A phenylalanine projects from a helix of the target, the hydroxyphenylacetyl-CoA thioesterase PaaI, beside a strand that offers backbone hydrogen bonds to a partner. A 64-residue minibinder lays its first strand along that strand and its helix against the neighbouring surface. All structures and outcomes here come from a prediction model, and real binding may differ.

Target sequence: MAETAIPGVAHHILENDYASEWMGIEVLTLSDGHATIRMTLRQEMLNGFGMAHGGMIFAFADSAFALACNPASPADPDSITVAAGVDINFLKPAYQGQVITAVADRRSSAGRSGLYDIQIFAADPGAQLPGELIAEFRGRSRTISKK

Starting binder: GIRHRISMTLEEDDDGELFSRFRVYASPEDDPDNEELIGEFIARSKEEMVRKLRDNDDVVAPVV

Modelled complex:
């Protein structure tokens, strides 16, 4: 059975987000409580050892988390869901030219709070995506008023 | 090798404004219970977060 994915979509929380635009984030799938995004690691994202900065991997995972938390057609347009707490564990290095993929999934929610897992993978160009797990990100969300 | 972990918590200052506090930890890959806090900073915007995470160059993916 062929897996059907929603084509990459523009999302309003990515508009005017210069960090996400600079990173070259591509949204592969998006639904309420789920996001899969991808980007290619460039030289500017590497530390002095030729490995992706942990901060770049964190920012990438955070974007997937925000997309999973904030559906394109929200039930309450006067609210936004932000990170209340996150934790990321780096498992393997990633290198220039690799394609990294973040898969964000809601695990539970209650009231204004949500719990999400984001897995980050890396693959060489041309290899079968999404590749090997390189980091795990756990996020707690909180929905607040936009004011 | 060294394994890194970053944690963040949303906090509120005395004026009621929200900010994020980041803590950066390192542990030996073969002794994960020996974790040391090696960096801590706050950020009030995504741009500030990205800049400060990048400026903390000793936060790297694990060395294999």
């Amino acid at each position: 059975m062929a897996e059907t994915a929603i084509p990459g979509v523009a999302h309003h929380i990515l508009e005017n987000d210069y960090a996400s635009e600079w990173m070259g984030i591509e949204v592969l799938t998006l639904s309420d409580g789920h996001a899969t995004i991808r980007m290619t690691l460039r030289q500017e994202m590497l530390n002095g050892f030729g490995m992706a900065h942990g901060g770049m991997i964190f920012a990438f995972a955070d974007s997937a988390f925000a997309l999973a938390c904030n559906p394109a057609s929200p039930a309450d347009p006067d609210s936004i869901t932000v990170a209340a707490g996150v934790d990321i564990n780096f498992l393997k290095p990633a290198y220039q030219g690799q394609v990294i993929t973040a898969v964000a999934d809601r695990r539970s929610s209650a009231g204004r709070s949500g719990l999400y897992d984001i897995q980050i993978f890396a693959a060489d160009p041309g290899a079968q995506l999404p590749g090997e797990l390189i980091a795990e990100f756990r996020g707690r969300s909180r929905t607040i008023s936009k004011k | 090798g060294i394994r890194h972990r970053i944690s963040m918590t949303l906090e509120e200052d005395d004026d009621g404004e929200l900010f994020s506090r980041f803590r950066v930890y390192a542990s030996p890959e073969d002794d994960p219970d020996n974790e040391e806090l090696i960096g801590e900073f706050i950020a009030r915007s995504k741009e500030e977060m990205v800049r400060k995470l990048r400026d903390n160059d000793d936060v790297v993916a694990p060395v294999v």

Each mutant is compared with the parent sequence, the best design up to that point. Changes are always in the binder, and only those said to be kept carry forward.

## Mutant 1: H4Y

Binder His4, on the first strand, makes a backbone hydrogen bond with target Phe90. What does tyrosine do here?

Prediction: The score is essentially level. The bond persists, as expected of one that needs no particular side chain.

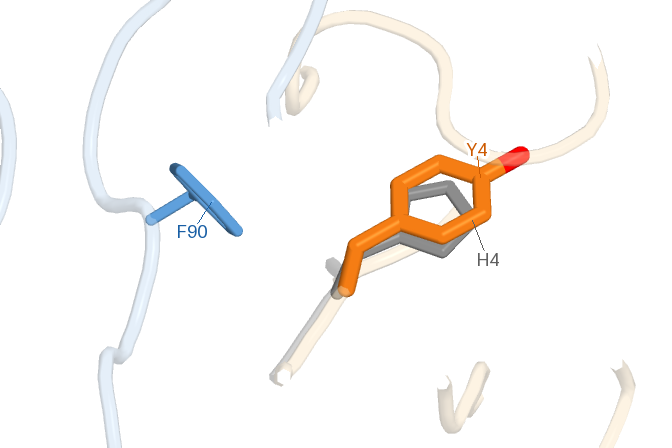
H4Y beside target Phe90, with the old side chain gray, the new one orange and the target blue. These views use one predicted model apiece and draw its polar contacts as dashes; only those that persist from model to model count as bonds in the text.

## Mutant 2: T9E

Thr9, on the same strand, only grazes target Ala84, Gly85 and Arg140. How does glutamate compare?

Prediction: The mutant is superior by the score and is kept. Glu9 forms a salt bridge with Arg140, probably because it adds both reach and opposite charge.

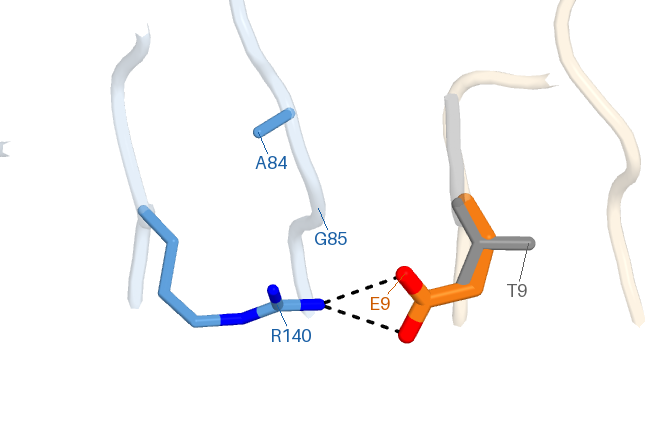
T9E with target Ala84, Gly85 and Arg140.

## Mutant 3: E47D and L53T

On the binder helix, Glu47 brushes target Tyr18 and Leu53 rests on target Gly55. What if both shrink?

Prediction: Predicted affinity hardly moves. Thr53 still meets Gly55, Asp47 skims target Ala19, and binder Val63 picks up target Met51.

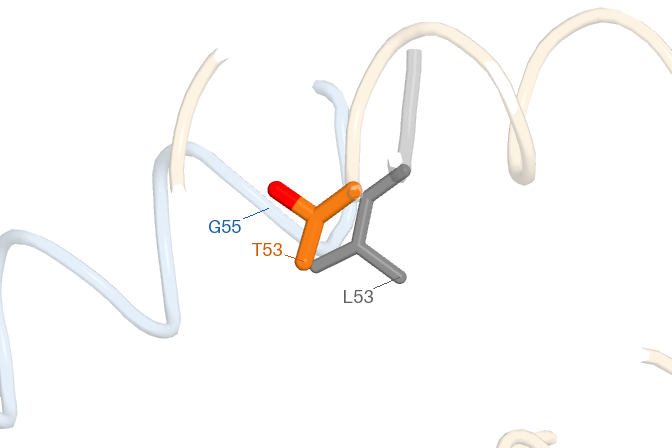
L53T with target Gly55.

## Mutant 4: K46R and R51E

Helix residue Lys46 forms salt bridges with target Asp17 and Asp62 and hydrogen bonds with Ser63 and the Ala59 backbone. Binder Arg51 has no lasting contact. Does this pair of changes matter?

Prediction: The score is about the same. Arg46 loses Asp17 but retains the other polar links, and Glu51 also makes no lasting contact.

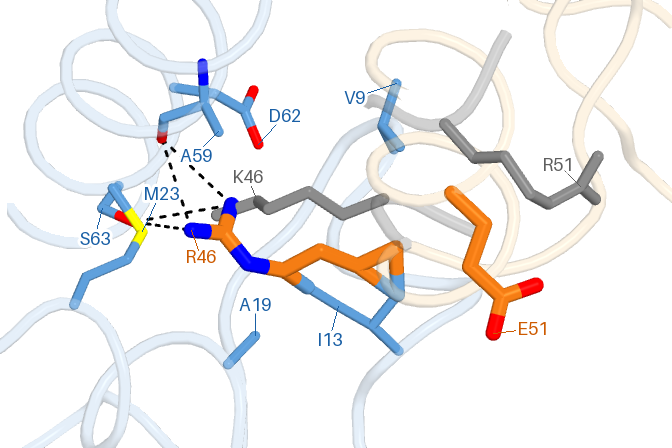
K46R and R51E with target residues including Ala59, Asp62 and Ser63.

## Mutant 5: E9R and L18D

Binder Glu9 pairs with target Arg140, while Leu18, on the second strand, grazes target Arg142 and Ile144. What follows when both change charge?

Prediction: The mutant is far inferior by the score, and the model cannot place it reliably. Repulsion between Arg9 and Arg140 is plausible, though Asp18 may contribute.

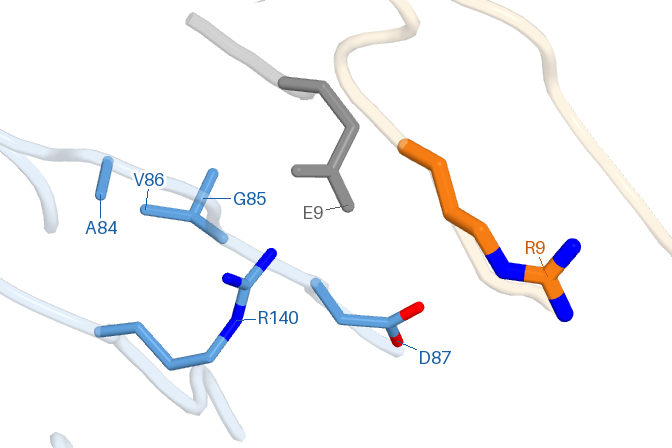
E9R laid onto the parent's pose, near target Asp87 and Arg140.

## Mutant 6: K46E and E47D

Binder Lys46 bridges target Asp17 and Asp62, and Glu47 brushes target Tyr18. What happens with acids at both positions?

Prediction: There is little difference in predicted affinity. Glu46 merely skims target Ile13 and Asn16, Asp47 has no steady partner, and binder Met49 leaves target Ala59. The lysine's network seems less important than it looks.

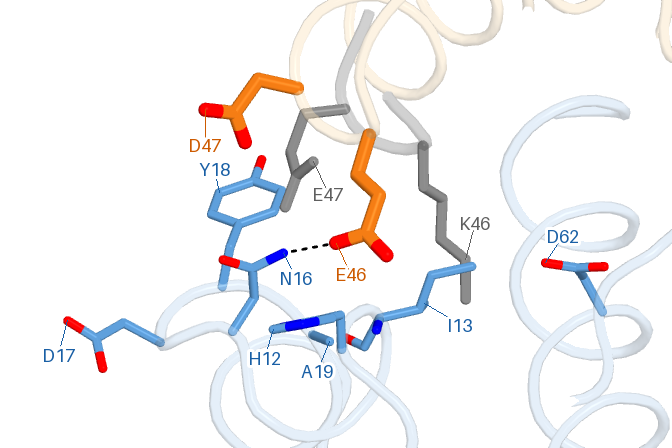
K46E and E47D with target Ile13, Asn16, Asp17, Tyr18 and Asp62.

## Mutant 7: I6M and L53F

Ile6, on the binder's first strand, lies against target Ile88 and Phe90, and Leu53 covers target Gly55. How do methionine and phenylalanine fare?

Prediction: Predicted affinity is higher, and both changes are kept. Met6 touches target Phe58 as well as Ile88 and Phe90, Phe53 stays on Gly55, and binder Lys46 adds target Ala19. Flexible methionine may suit this hydrophobic patch, but either change could be responsible.

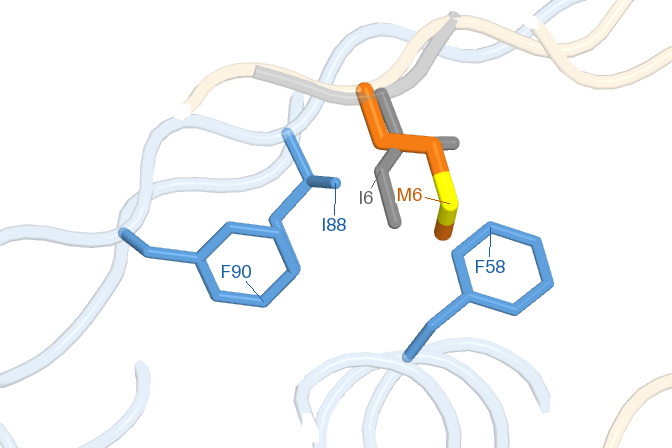
I6M with target Phe58, Ile88 and Phe90.

## Mutant 8: R5N and P62I

Binder Arg5 lies across target Asp87 and Asn89, forming a salt bridge with the aspartate. Pro62, in the binder's tail, rests on target Phe90. What comes of replacing both?

Prediction: Predicted affinity is much lower, with no trustworthy pose. Neutral asparagine cannot form the salt bridge, a likely cost that is not separable from losing the proline.

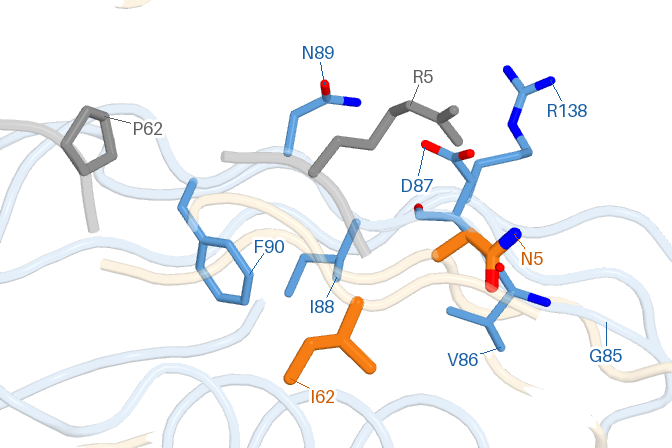
P62I and R5N laid onto the parent's pose, with target Asp87, Asn89 and Phe90.

## Mutant 9: F53H

Binder Phe53 sits on target Gly55. What does a smaller, polar ring do?

Prediction: By the score this mutant is superior, and it becomes the parent. Binder His53 covers target Gly54 and Gly55 and hydrogen-bonds to the Gly55 backbone, while binder Arg54 gains the target's own His53. Glycines leave their backbone accessible, which probably favors a ring able to bond to it.

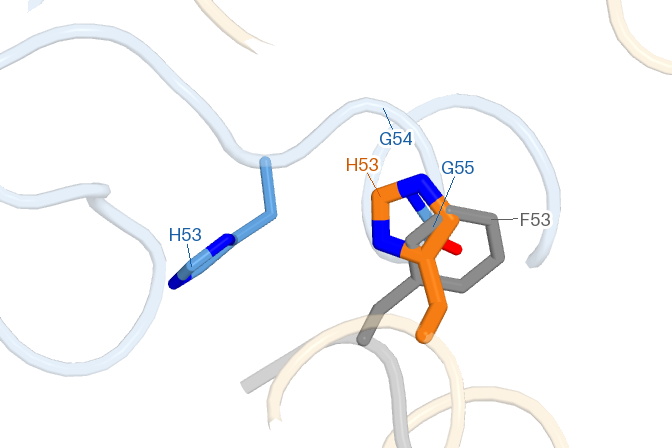
F53H with target His53, Gly54 and Gly55.

## Mutant 10: R5K

Binder Arg5 contacts target Asp87 and Asn89. Is lysine, with the same charge, equivalent?

Prediction: It is far inferior by the score. Lys5 touches Asn89 but loses the Asp87 salt bridge. Arginine's longer reach and broad guanidinium group appear to matter beyond charge alone.

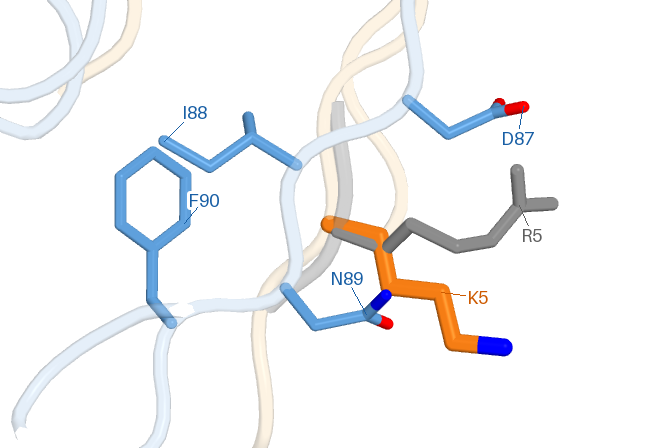
R5K with target Asp87 and Asn89.

## Mutant 11: K46L and P62I

Binder Lys46 holds its polar links to target Asp17, Ala59, Asp62 and Ser63, and binder Pro62 now touches target Phe49 and Met51. What do two branched hydrophobic residues bring?

Prediction: Predicted affinity is lower. Leu46 rests on target Ala19 and Ala59, and Ile62 has no stable contact. Since K46E was tolerated in an earlier parent, the proline's loss may be the larger cost.

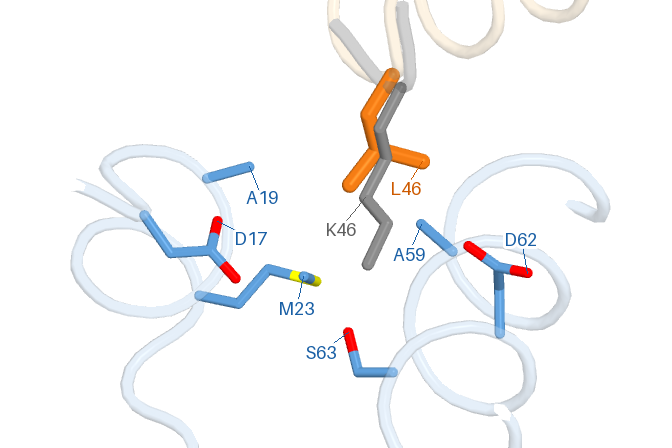
K46L with target Asp17, Ala19, Ala59, Asp62 and Ser63.

## Mutant 12: E9T and K46R

Binder Glu9 pairs with target Arg140, and Lys46 with target Asp17 and Asp62. How do threonine and arginine perform together?

Prediction: The mutant is much inferior by the score. Thr9 only brushes target Ala84 and Gly85, Arg46 keeps Asp17 but drops Asp62, and binder His4 stops packing on target Phe90. Given Mutants 2 and 4, the missing Arg140 bridge is the likelier cause.

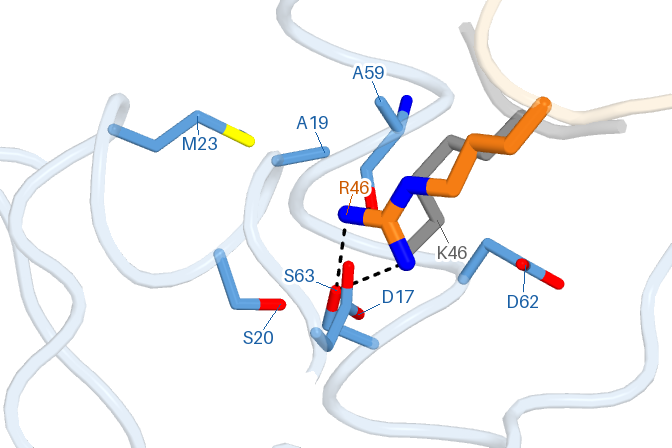
K46R with target Asp17, Ala59, Asp62 and Ser63.

## Mutant 13: M8F

Binder Met8 nestles against target Ala83, Gly85 and Val86, with a backbone bond to Val86. What does an aromatic ring do here?

Prediction: Predicted affinity is far lower, and no dependable pose emerges. A rigid ring probably cannot fit where methionine bends, disturbing the strand pairing.

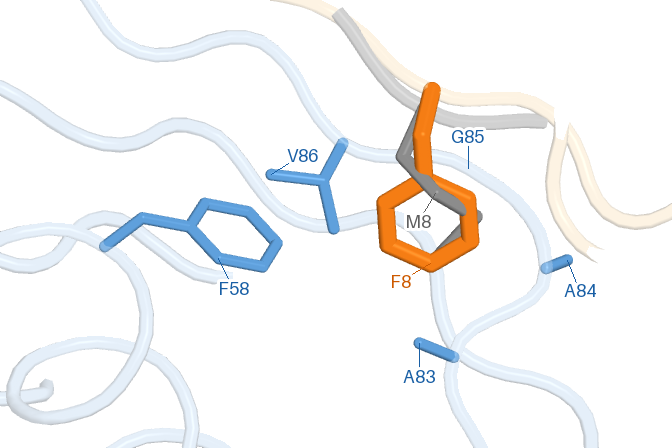
M8F with target Phe58, Ala83, Gly85 and Val86.

## Mutant 14: M6L and H53Y

Binder Met6 touches target Phe58 and bonds to the Ile88 backbone, while binder His53 bonds to target Gly55. How do leucine and tyrosine compare?

Prediction: The pair is inferior by the score. Leu6 meets target Phe58, Ile88 and Phe90, and Tyr53 covers both glycines without the hydrogen bond. That loss is a plausible cause, though leucine's part is unresolved.

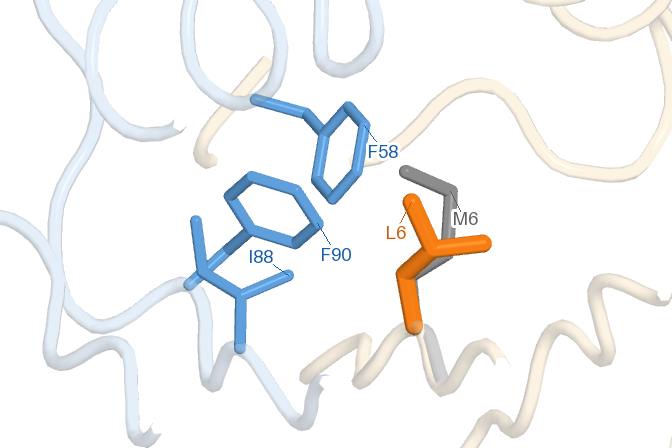
M6L with target Phe58, Ile88 and Phe90.

## Mutant 15: V60K and V63T

In the binder's tail, Val60 has no steady partner and Val63 leans on target Phe90. What if both become polar?

Prediction: Predicted affinity is higher, and both changes are kept. Lys60 stays unengaged, Thr63 just skims target Met51 and Pro93, and binder His4 loses its packing on Phe90. The contacts do not explain the gain.

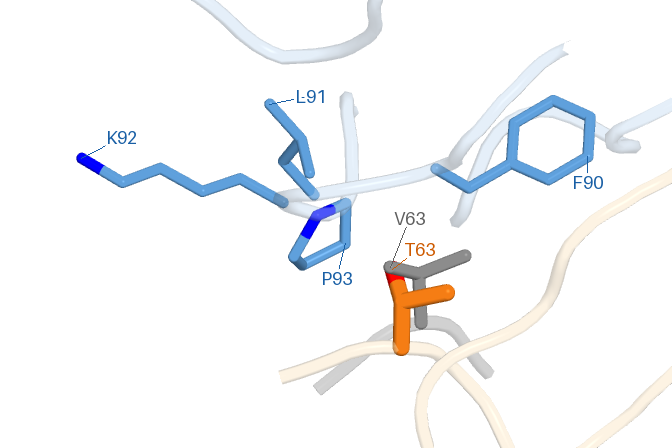
V63T with target Phe90 and Pro93.

## Mutant 16: H53F

Binder His53 covers target Gly54 and Gly55 and bonds to the Gly55 backbone. How does phenylalanine fare in this parent?

Prediction: The score marks it as inferior. Phe53 covers both glycines and binder His4 regains its packing on target Phe90, but the hydrogen bond is gone. As in Mutant 9, that bond seems to be histidine's advantage.

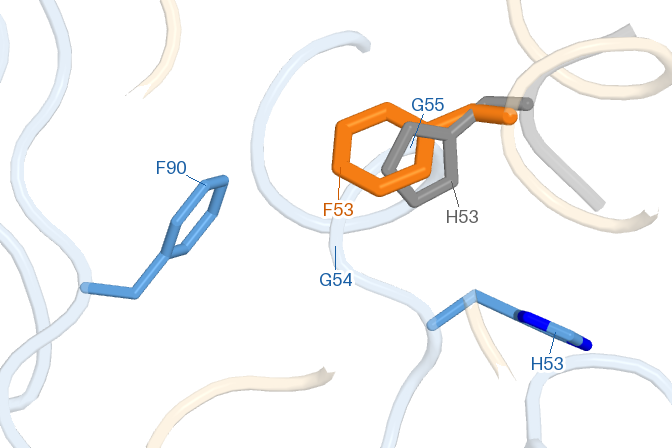
H53F with target His53, Gly54, Gly55 and Phe90.

## Mutant 17: D57A and A61G

Asp57, on the binder helix, hydrogen-bonds to target His53, while Ala61 in the tail has no regular contact. What does trimming both do?

Prediction: Predicted affinity is roughly unchanged. Neither new residue holds a contact, suggesting that the aspartate's bond contributes little.

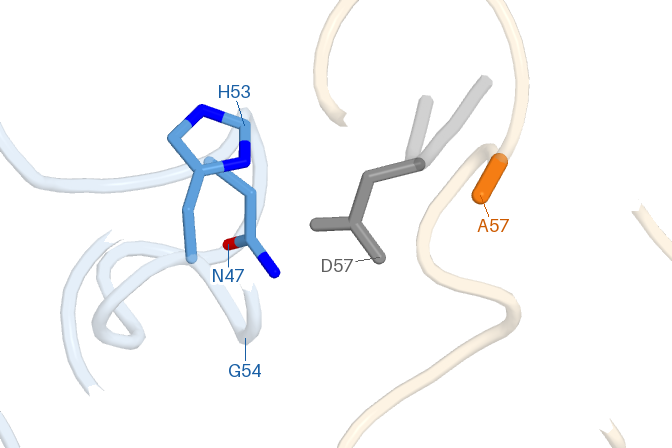
D57A with target Asn47, His53 and Gly54.

## Mutant 18: H4Y and L10D

Binder His4 and Leu10 make backbone bonds with target Phe90 and Ala84 respectively, and Leu10 also packs against Ala84. What is the effect of changing both?

Prediction: The mutant has lower predicted affinity. Both bonds survive and Tyr4 leans on Phe90, but Asp10 gives up the packing, while binder Met6 and Met8 lose packing on target Ile88 and Ala83. H4Y alone was neutral earlier, which points to the aspartate.

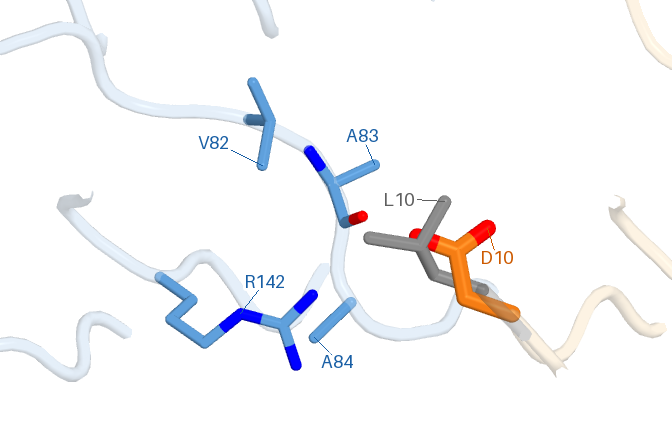
L10D with target Val82, Ala83, Ala84 and Arg142.

## Mutant 19: M6Y and R54N

Binder Met6 lies against target Phe58, Ile88 and Phe90, and binder Arg54 against target His53. What do tyrosine and asparagine make of these places?

Prediction: The result is far inferior by the score. Tyr6 adds target Gly54 and Asn54 bonds to the target's Gly55 backbone, yet binder Met8, Met49 and Val50 lose target Phe58, Gly55 and Met56 respectively. Tyrosine may wedge the surfaces apart, though neither change is tested alone.

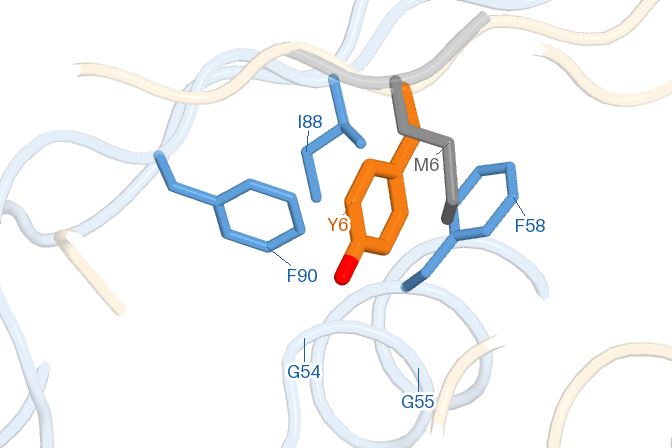
M6Y with target Gly54, Gly55, Phe58, Ile88 and Phe90.

## The resulting design

The best design is Mutant 15, carrying I6M, T9E, L53H, V60K and V63T. It is far superior to the start by the score, and its interface is modelled with confidence.

Final binder: GIRHRMSMELEEDDDGELFSRFRVYASPEDDPDNEELIGEFIARSKEEMVRKHRDNDDVKAPTV

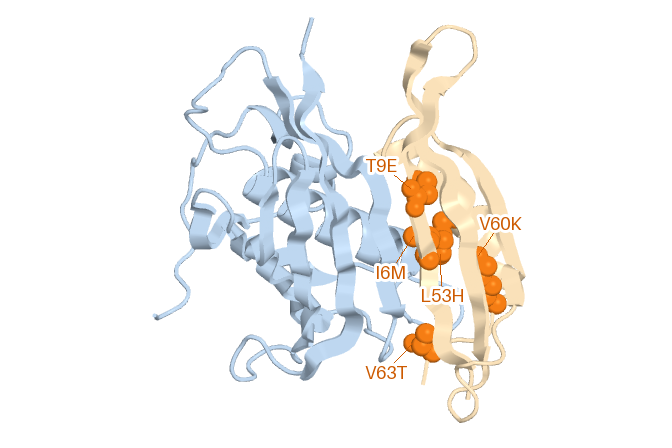
The final complex, with the target pale blue, the binder pale orange and the changed side chains as orange spheres.

## What this target wants

The predictions favor a binder strand paired with the backbone of target Ala84, Val86, Ile88 and Phe90. Along it, binder Arg5 meets target Asp87 and Glu9 meets target Arg140. Flexible methionines at binder positions 6 and 8 join Phe22 and Met49 around target Phe58, and Leu10 covers target Ala84. On the helix, histidine at 53 is favored for bonding to the target's Gly55 backbone.

Binder positions 4, 46 and 57 look more tolerant, and the polar tail changes are favored together for unclear reasons. The predictions argue against lysine at 5, phenylalanine at 8 and losing the glutamate at 9. Less certainly, because other changes accompany them, they disfavor tyrosine at 6 or 53, aspartate at 10 and isoleucine in place of Pro62.